The starting design was an 84-residue minibinder that laid two helices against a largely helical surface of its target, an S100 protein.

Target sequence: MPSELETAMESLIMVFHRYAGKEGRSGTLTRRELRILMENELSGFLKSQKDPTFVDRIMKDLDANGDGEVDFEEFVSLVLGLSIACEACYRVDLRKSQSWNL

Starting design: GKSLTEKIIEQLKKISKKSRIAIDIIVEILEEEEEEEEEEEGEEGEALRGAIILRIIIIIIRAFRKDTKELTKLFREFLEERNQ

A model of the two together, with the target as the first chain:
Amino acid sequence: MPSELETAMESLIMVFHRYAGKEGRSGTLTRRELRILMENELSGFLKSQKDPTFVDRIMKDLDANGDGEVDFEEFVSLVLGLSIACEACYRVDLRKSQSWNL
Amino acid sequence: GKSLTEKIIEQLKKISKKSRIAIDIIVEILEEEEEEEEEEEGEEGEALRGAIILRIIIIIIRAFRKDTKELTKLFREFLEERNQ
């Protein structure tokens, strides 16, 4: 049986291709497909942002070659960026809790 | 040589060290920004925090782009080996 890490990596690949295959045979996400992916798979995070332009701003940066599509490597960059930002926010909230909750 | 698994672990360790440094810097930036915002108005502080978080996510994506490219290449090779 695969390890938890191997399972997590396989899940990332499965999620990516679930949405990337809808508009053809390419292994990339269009802007529309990325929006749908984030709305379905990252809905809790997006709810906290309440910013309808969030996906457009992220897509502009992820699309390094300017062709309007995101490959798997760029998708992994997004996942890493979200993970690091969430960890930093958690640490800030923890410091406030330790300082203010006596 | 090193196995593909060992190469993946080494790349994850490299990313982890870089992430730790980045998190320390980001925490200082967030605390500095929130202290200034708390002096002005509380509800506006939450909206500004959201905008700052978006900027930070974009900065991290750019800073780690090469690291994730290498990790993804190694992971793809690992899965191709396993499928054989």

The binder's first helix ran along target I84, A88 and V92 and formed salt bridges with target R91, R95 and K96. Its second helix set a row of hydrophobic side chains against target F54, I58, L78 and A85, then continued toward target E6 and M9. All structures and outcomes described here were computed, not measured. Each variant carried replacements in the binder and was compared with the reference, the best design up to that point.

## Variant 1

Predicted affinity following V27Y, I61S and T68A turned out lower. Binder V27 had rested against target A88 and V92, I61 against target L62 and L78, and T68 had hydrogen-bonded to target S77. The variant could not be placed reliably, so crowding at 27 and lost packing at 61 remained conjectures.

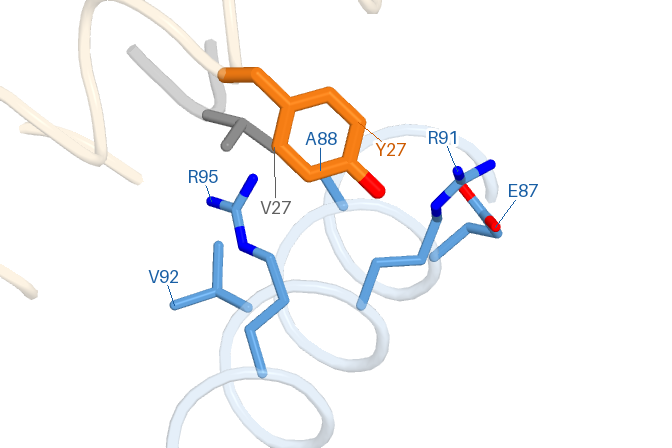
V27Y near target A88, R91 and V92, with the old side chain gray, the new one orange and target residues blue. These views use one predicted model apiece and draw its polar contacts as dashes; the description keeps to bonds found in a majority of the models.

## Variant 2

With S19G, L30V and I57E, modelled binding came out weaker than for the reference. These binder positions had touched target I84, C89 and F54, respectively. No dependable arrangement emerged, although burying a glutamate in the hydrophobic site at 57 would plausibly be costly.

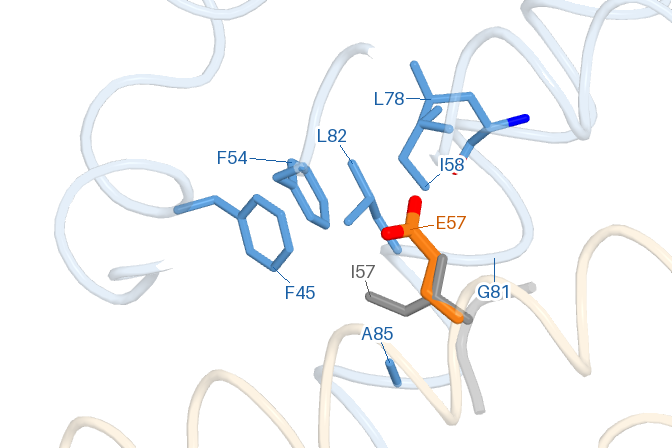
I57E among target F54, I58 and A85.

## Variant 3

Following T5L, F75M and F78W, the binder was predicted to bind far more strongly. Binder L5 gained contact with target E6, M75 reached target I13 and F72 as well as M9, and W78 spread over target E6, M9 and E10. Binder I8, I9 and L12 also joined in. Broader packing on the target's N-terminal helix probably explained the gain, and this variant became the reference.

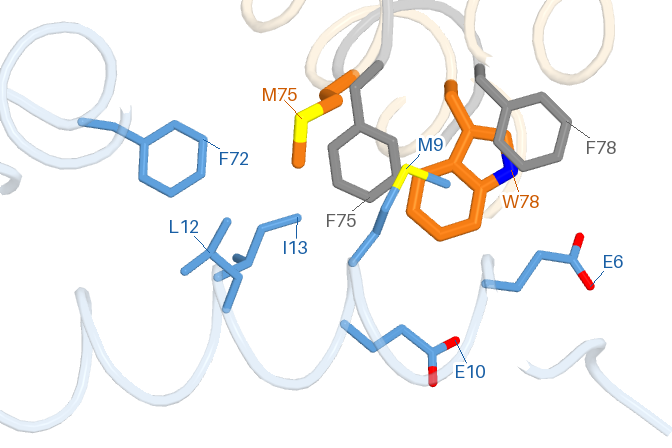
F75M and F78W beside target E6, M9, I13 and F72.

## Variant 4

Set against the reference, the G50S, A51E and L79Y variant showed superior computed binding. Binder positions 50 and 51 had made no stable contact. Now S50 hydrogen-bonded to the backbone of target K50, and E51 paired with target R57, despite lying near target D51. Binder Y79 kept the contact with target I13. The new polar links may have helped, and all three replacements were carried forward.

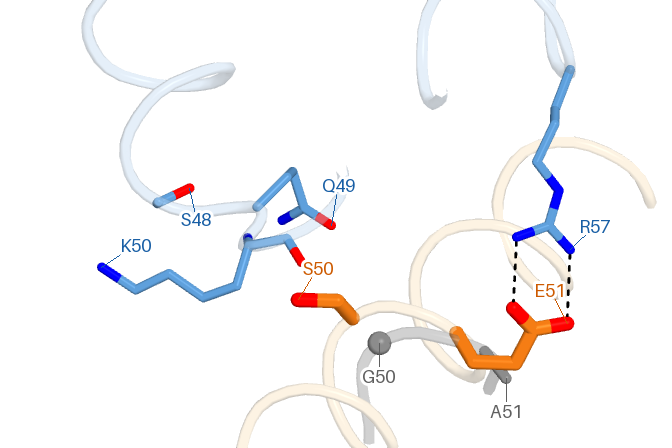
G50S and A51E near target Q49, K50 and R57.

## Variant 5

K7Q, I58L and T68V together were predicted to be affinity-neutral. Binder position 7 stayed off the interface, and L58 added contact with target I58. Binder V68 gave up the hydrogen bond to target S77 but packed against target E73, V76 and S77, perhaps an even trade. The reference was retained.

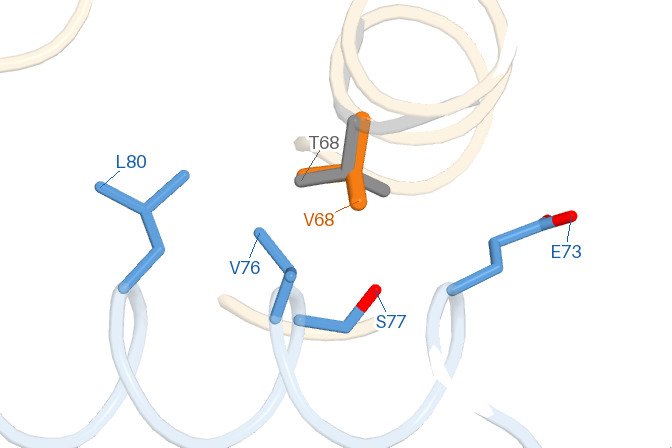
T68V against target E73, V76 and S77.

## Variant 6

Computed affinity following I26S, A47R and R76L turned out higher. Binder L76 packed against target F72, where arginine had made no lasting contact. Binder S26 largely withdrew from target A88, and R47 only grazed target K50. Elsewhere, binder A22, I53 and I56 gained contacts with target I84, F45 and A85, respectively, while others lapsed. Both the leucine and this resettling may have contributed, and the variant became the reference.

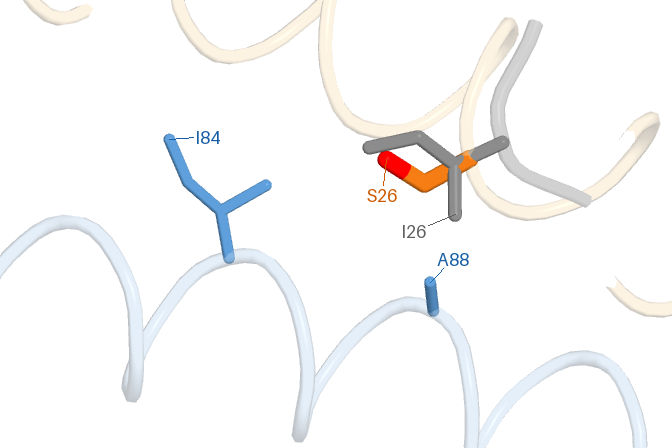
I26S facing target I84 and A88.

## Variant 7

With I15Q, I23N and L76F, predicted binding came out much weaker than for the reference. Binder Q15 scarcely reached target L80, which isoleucine had covered, while F76 still met target F72. Binder N23 exchanged packing on target I84 for hydrogen bonds to its backbone and to target R91. These apparently could not repay the lost hydrophobic contact.

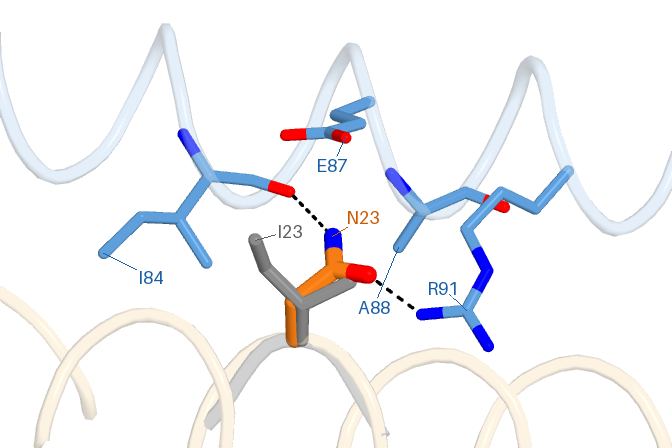
I23N among target I84, E87, A88 and R91.

## Variant 8

Following L5T, R47A and W78F, all reversions to starting residues, the binder was expected to bind more weakly. Binder T5 made only glancing contact with target E6, A47 made none, and I9 lost target L5. Binder F78 kept the tryptophan's partners, target E6 and M9, with a smaller ring. Thinner coverage of this helix was a plausible cause.

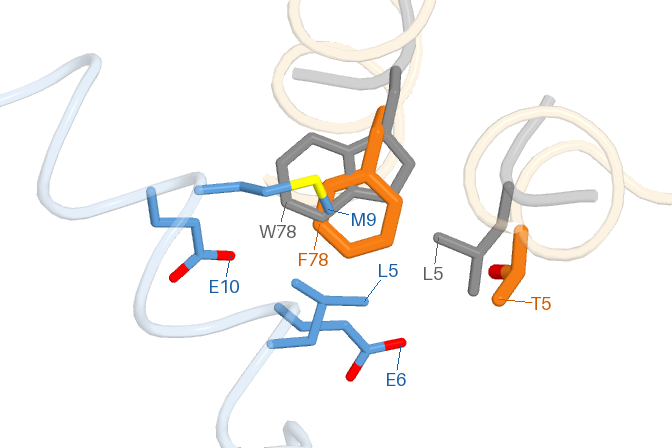
W78F and L5T near target L5, E6 and M9.

## Variant 9

The I23Y, I58T and I61L variant was far inferior to the reference in modelled binding. Binder Y23 lost target I84, and neighbouring D24 lost its salt bridge to target R91, suggesting that the ring fitted poorly. Binder T58 added a hydrogen bond to target D61, while L61 kept the same partners as isoleucine.

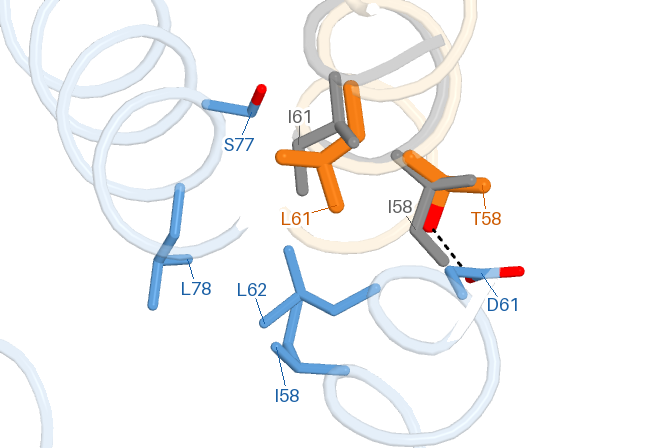
I61L and I58T beside target D61, L62, S77 and L78.

## Variant 10

I8T, I23F and I60Y were together predicted to be strongly affinity-reducing. Binder T8 still touched target M9, but Y60 lost target G81, where a flat surface may leave little room for a ring. As with tyrosine, F23 cost the contact with target I84 and the bridge from binder D24 to target R91.

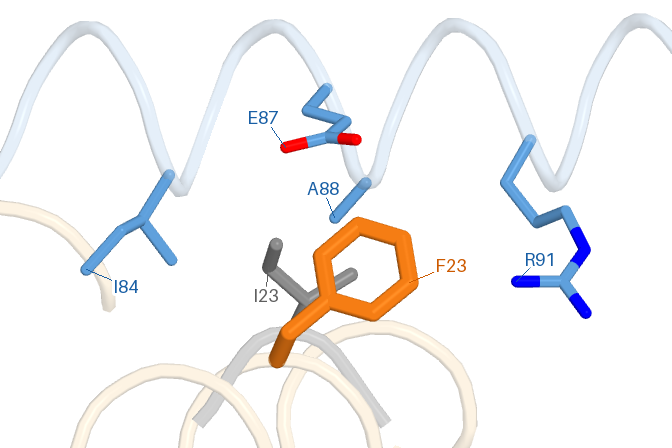
I23F among target I84, E87, A88 and R91.

## Variant 11

Predicted affinity following I8F, I23V and E46K turned out lower. Binder F8 added contact with target L5, whereas K46 left target K50, possibly through charge repulsion. Binder V23 preserved all of isoleucine's partners, including target I84, which may explain why the decline was smaller than in the preceding variants altered there.

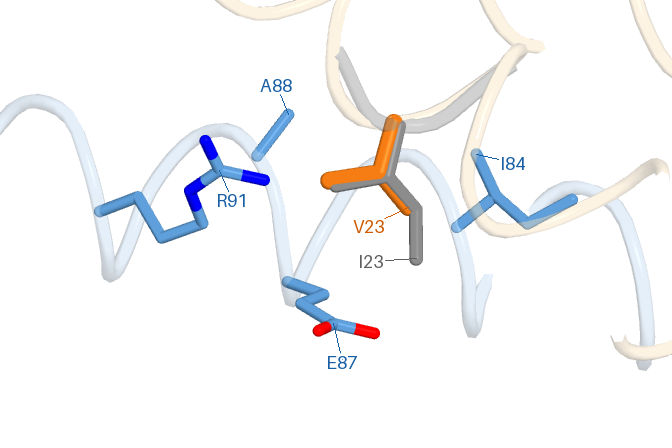
I23V among target I84, E87 and R91.

## Variant 12

With S26A, S50H and L54F, computed binding came out about equal to the reference, which was kept. Binder position 26 remained marginal, and H50 moved the backbone hydrogen bonding from target K50 to target S48 and Q49. The phenylalanine met the same target residues as leucine, F54, R57 and I58, suggesting room for either.

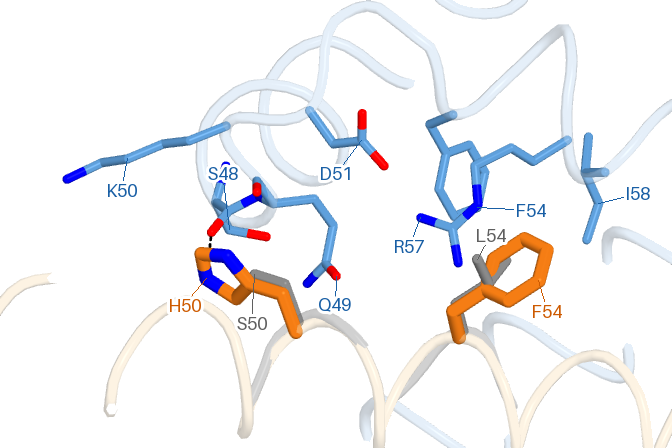
L54F and S50H near target S48, Q49, F54, R57 and I58.

## Variant 13

Following A22R, I56N and L76W, the binder was predicted to bind more weakly. Binder R22 hardly met target I84, against which alanine had packed, and N56 lost target A85. Binder W76 extended beyond target F72 to I13 and H17, but this apparently did not offset the losses from the two polar replacements.

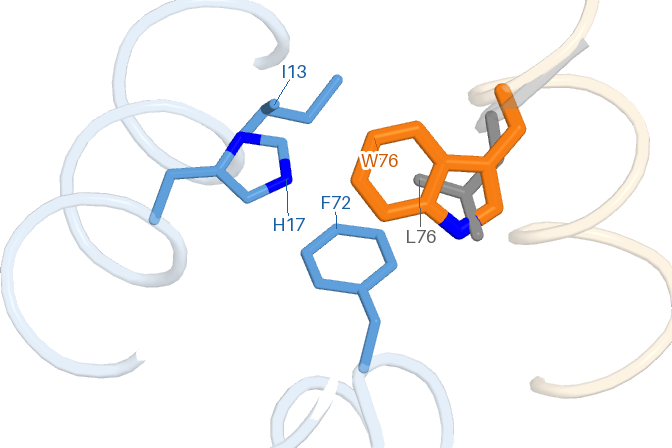
L76W beside target I13, H17 and F72.

## Variant 14

Compared with the reference, the I8L, I53L and I57L variant showed inferior predicted binding. Binder L8 kept target M9, L53 traded target F45 for A85, and L57 traded target A85 for I58 and L82. Binder I9 and I56 lost their contacts. Since hydrophobicity hardly changed, side-chain shape probably mattered.

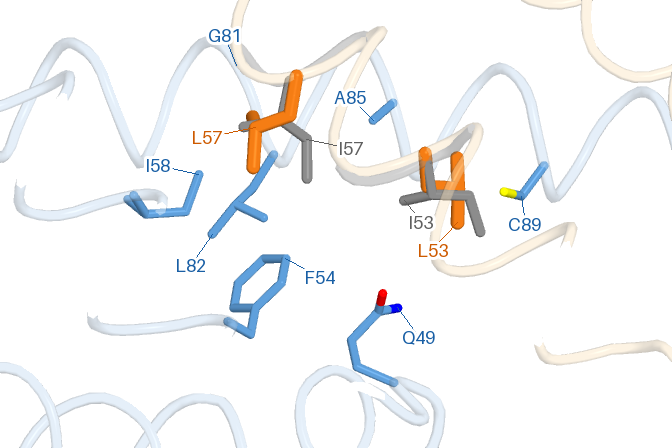
I57L and I53L among target F54, I58, L82, A85 and C89.

## Variant 15

E34D, S50A and T68V were computed to be affinity-neutral, leaving the reference in place. Binder D34 kept the salt bridge to target K96, and A50 bonded to target Q49 through its backbone. Binder V68 again offered packing in place of the hydrogen bond to target S77. Neither hydroxyl appeared essential.

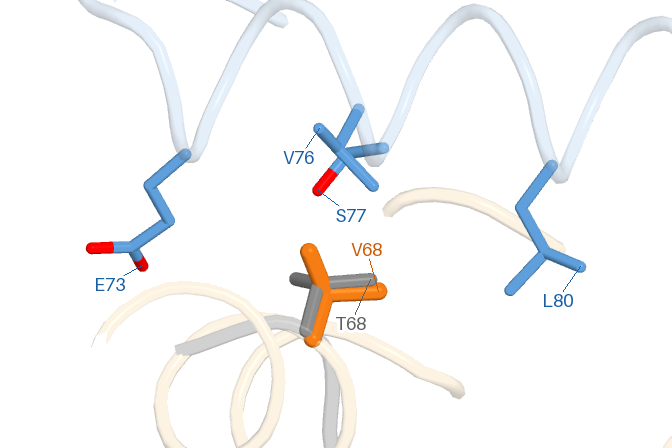
T68V beside target E73, V76 and S77.

## Variant 16

Modelled affinity following E46T, R62K and R82Q turned out essentially unchanged, and the reference stood. Binder T46 still touched target K50, and K62 maintained the salt bridge to target D61. Binder Q82 gave up bridges to target E6 and E10, which perhaps contributed little at the edge of the interface.

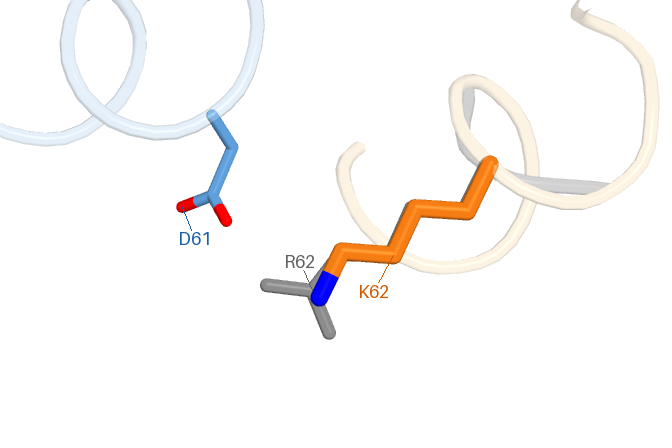
R62K facing target D61.

## Variant 17

With L5F, I23T and M75V, predicted binding came out much weaker than for the reference. Binder F5 added contacts with target L5 and M9, but I9 lost target L5. The shorter V75 no longer reached target F72, and T23 lost target I84. Either loss of hydrophobic packing could have contributed.

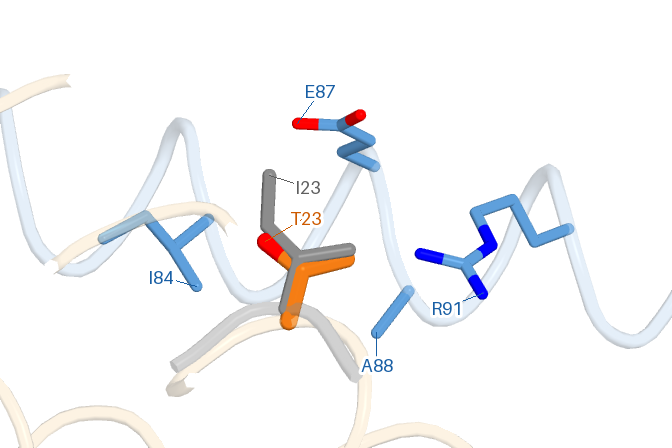
I23T among target I84, E87, A88 and R91.

## The resulting design

The best design overall was variant 6, which included the replacements from variants 3 and 4. It had a confidently modelled interface and was predicted to bind far more strongly than the starting design.

Final design: GKSLLEKIIEQLKKISKKSRIAIDISVEILEEEEEEEEEEEGEEGERLRSEIILRIIIIIIRAFRKDTKELTKLMLEWYEERNQ

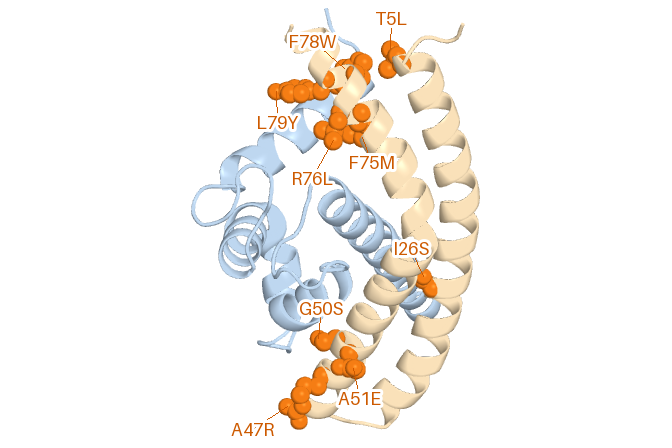
The whole final complex, with the target pale blue, the binder pale orange and side chains that differ from the start as orange spheres.

Because no replacement was tested alone, preferences at single positions remained inferences. The predictions favored hydrophobic coverage of two target regions. In the central one, binder I23, V27, L30, I53, I56, I57, I60 and I61 covered the helix bearing target L78, I84, A85 and A88, along with target F45 and F54. In the other, binder L5, M75, L76 and W78 covered target E6, M9 and F72, with I9 on target L5.

Around these, the favored designs kept acidic side chains at binder 24, 34 and 51 for target R91, K96 and R57, and a basic one at 62 for target D61. Binder positions 26, 50, 54 and 68 appeared more tolerant. The predictions argued against polar residues in the core, aromatic rings at 23 or 60, and exchanging the core isoleucines for leucine as a group. Above all they favored isoleucine at binder 23, since every variant that lost its packing against target I84 suffered a large drop in predicted binding.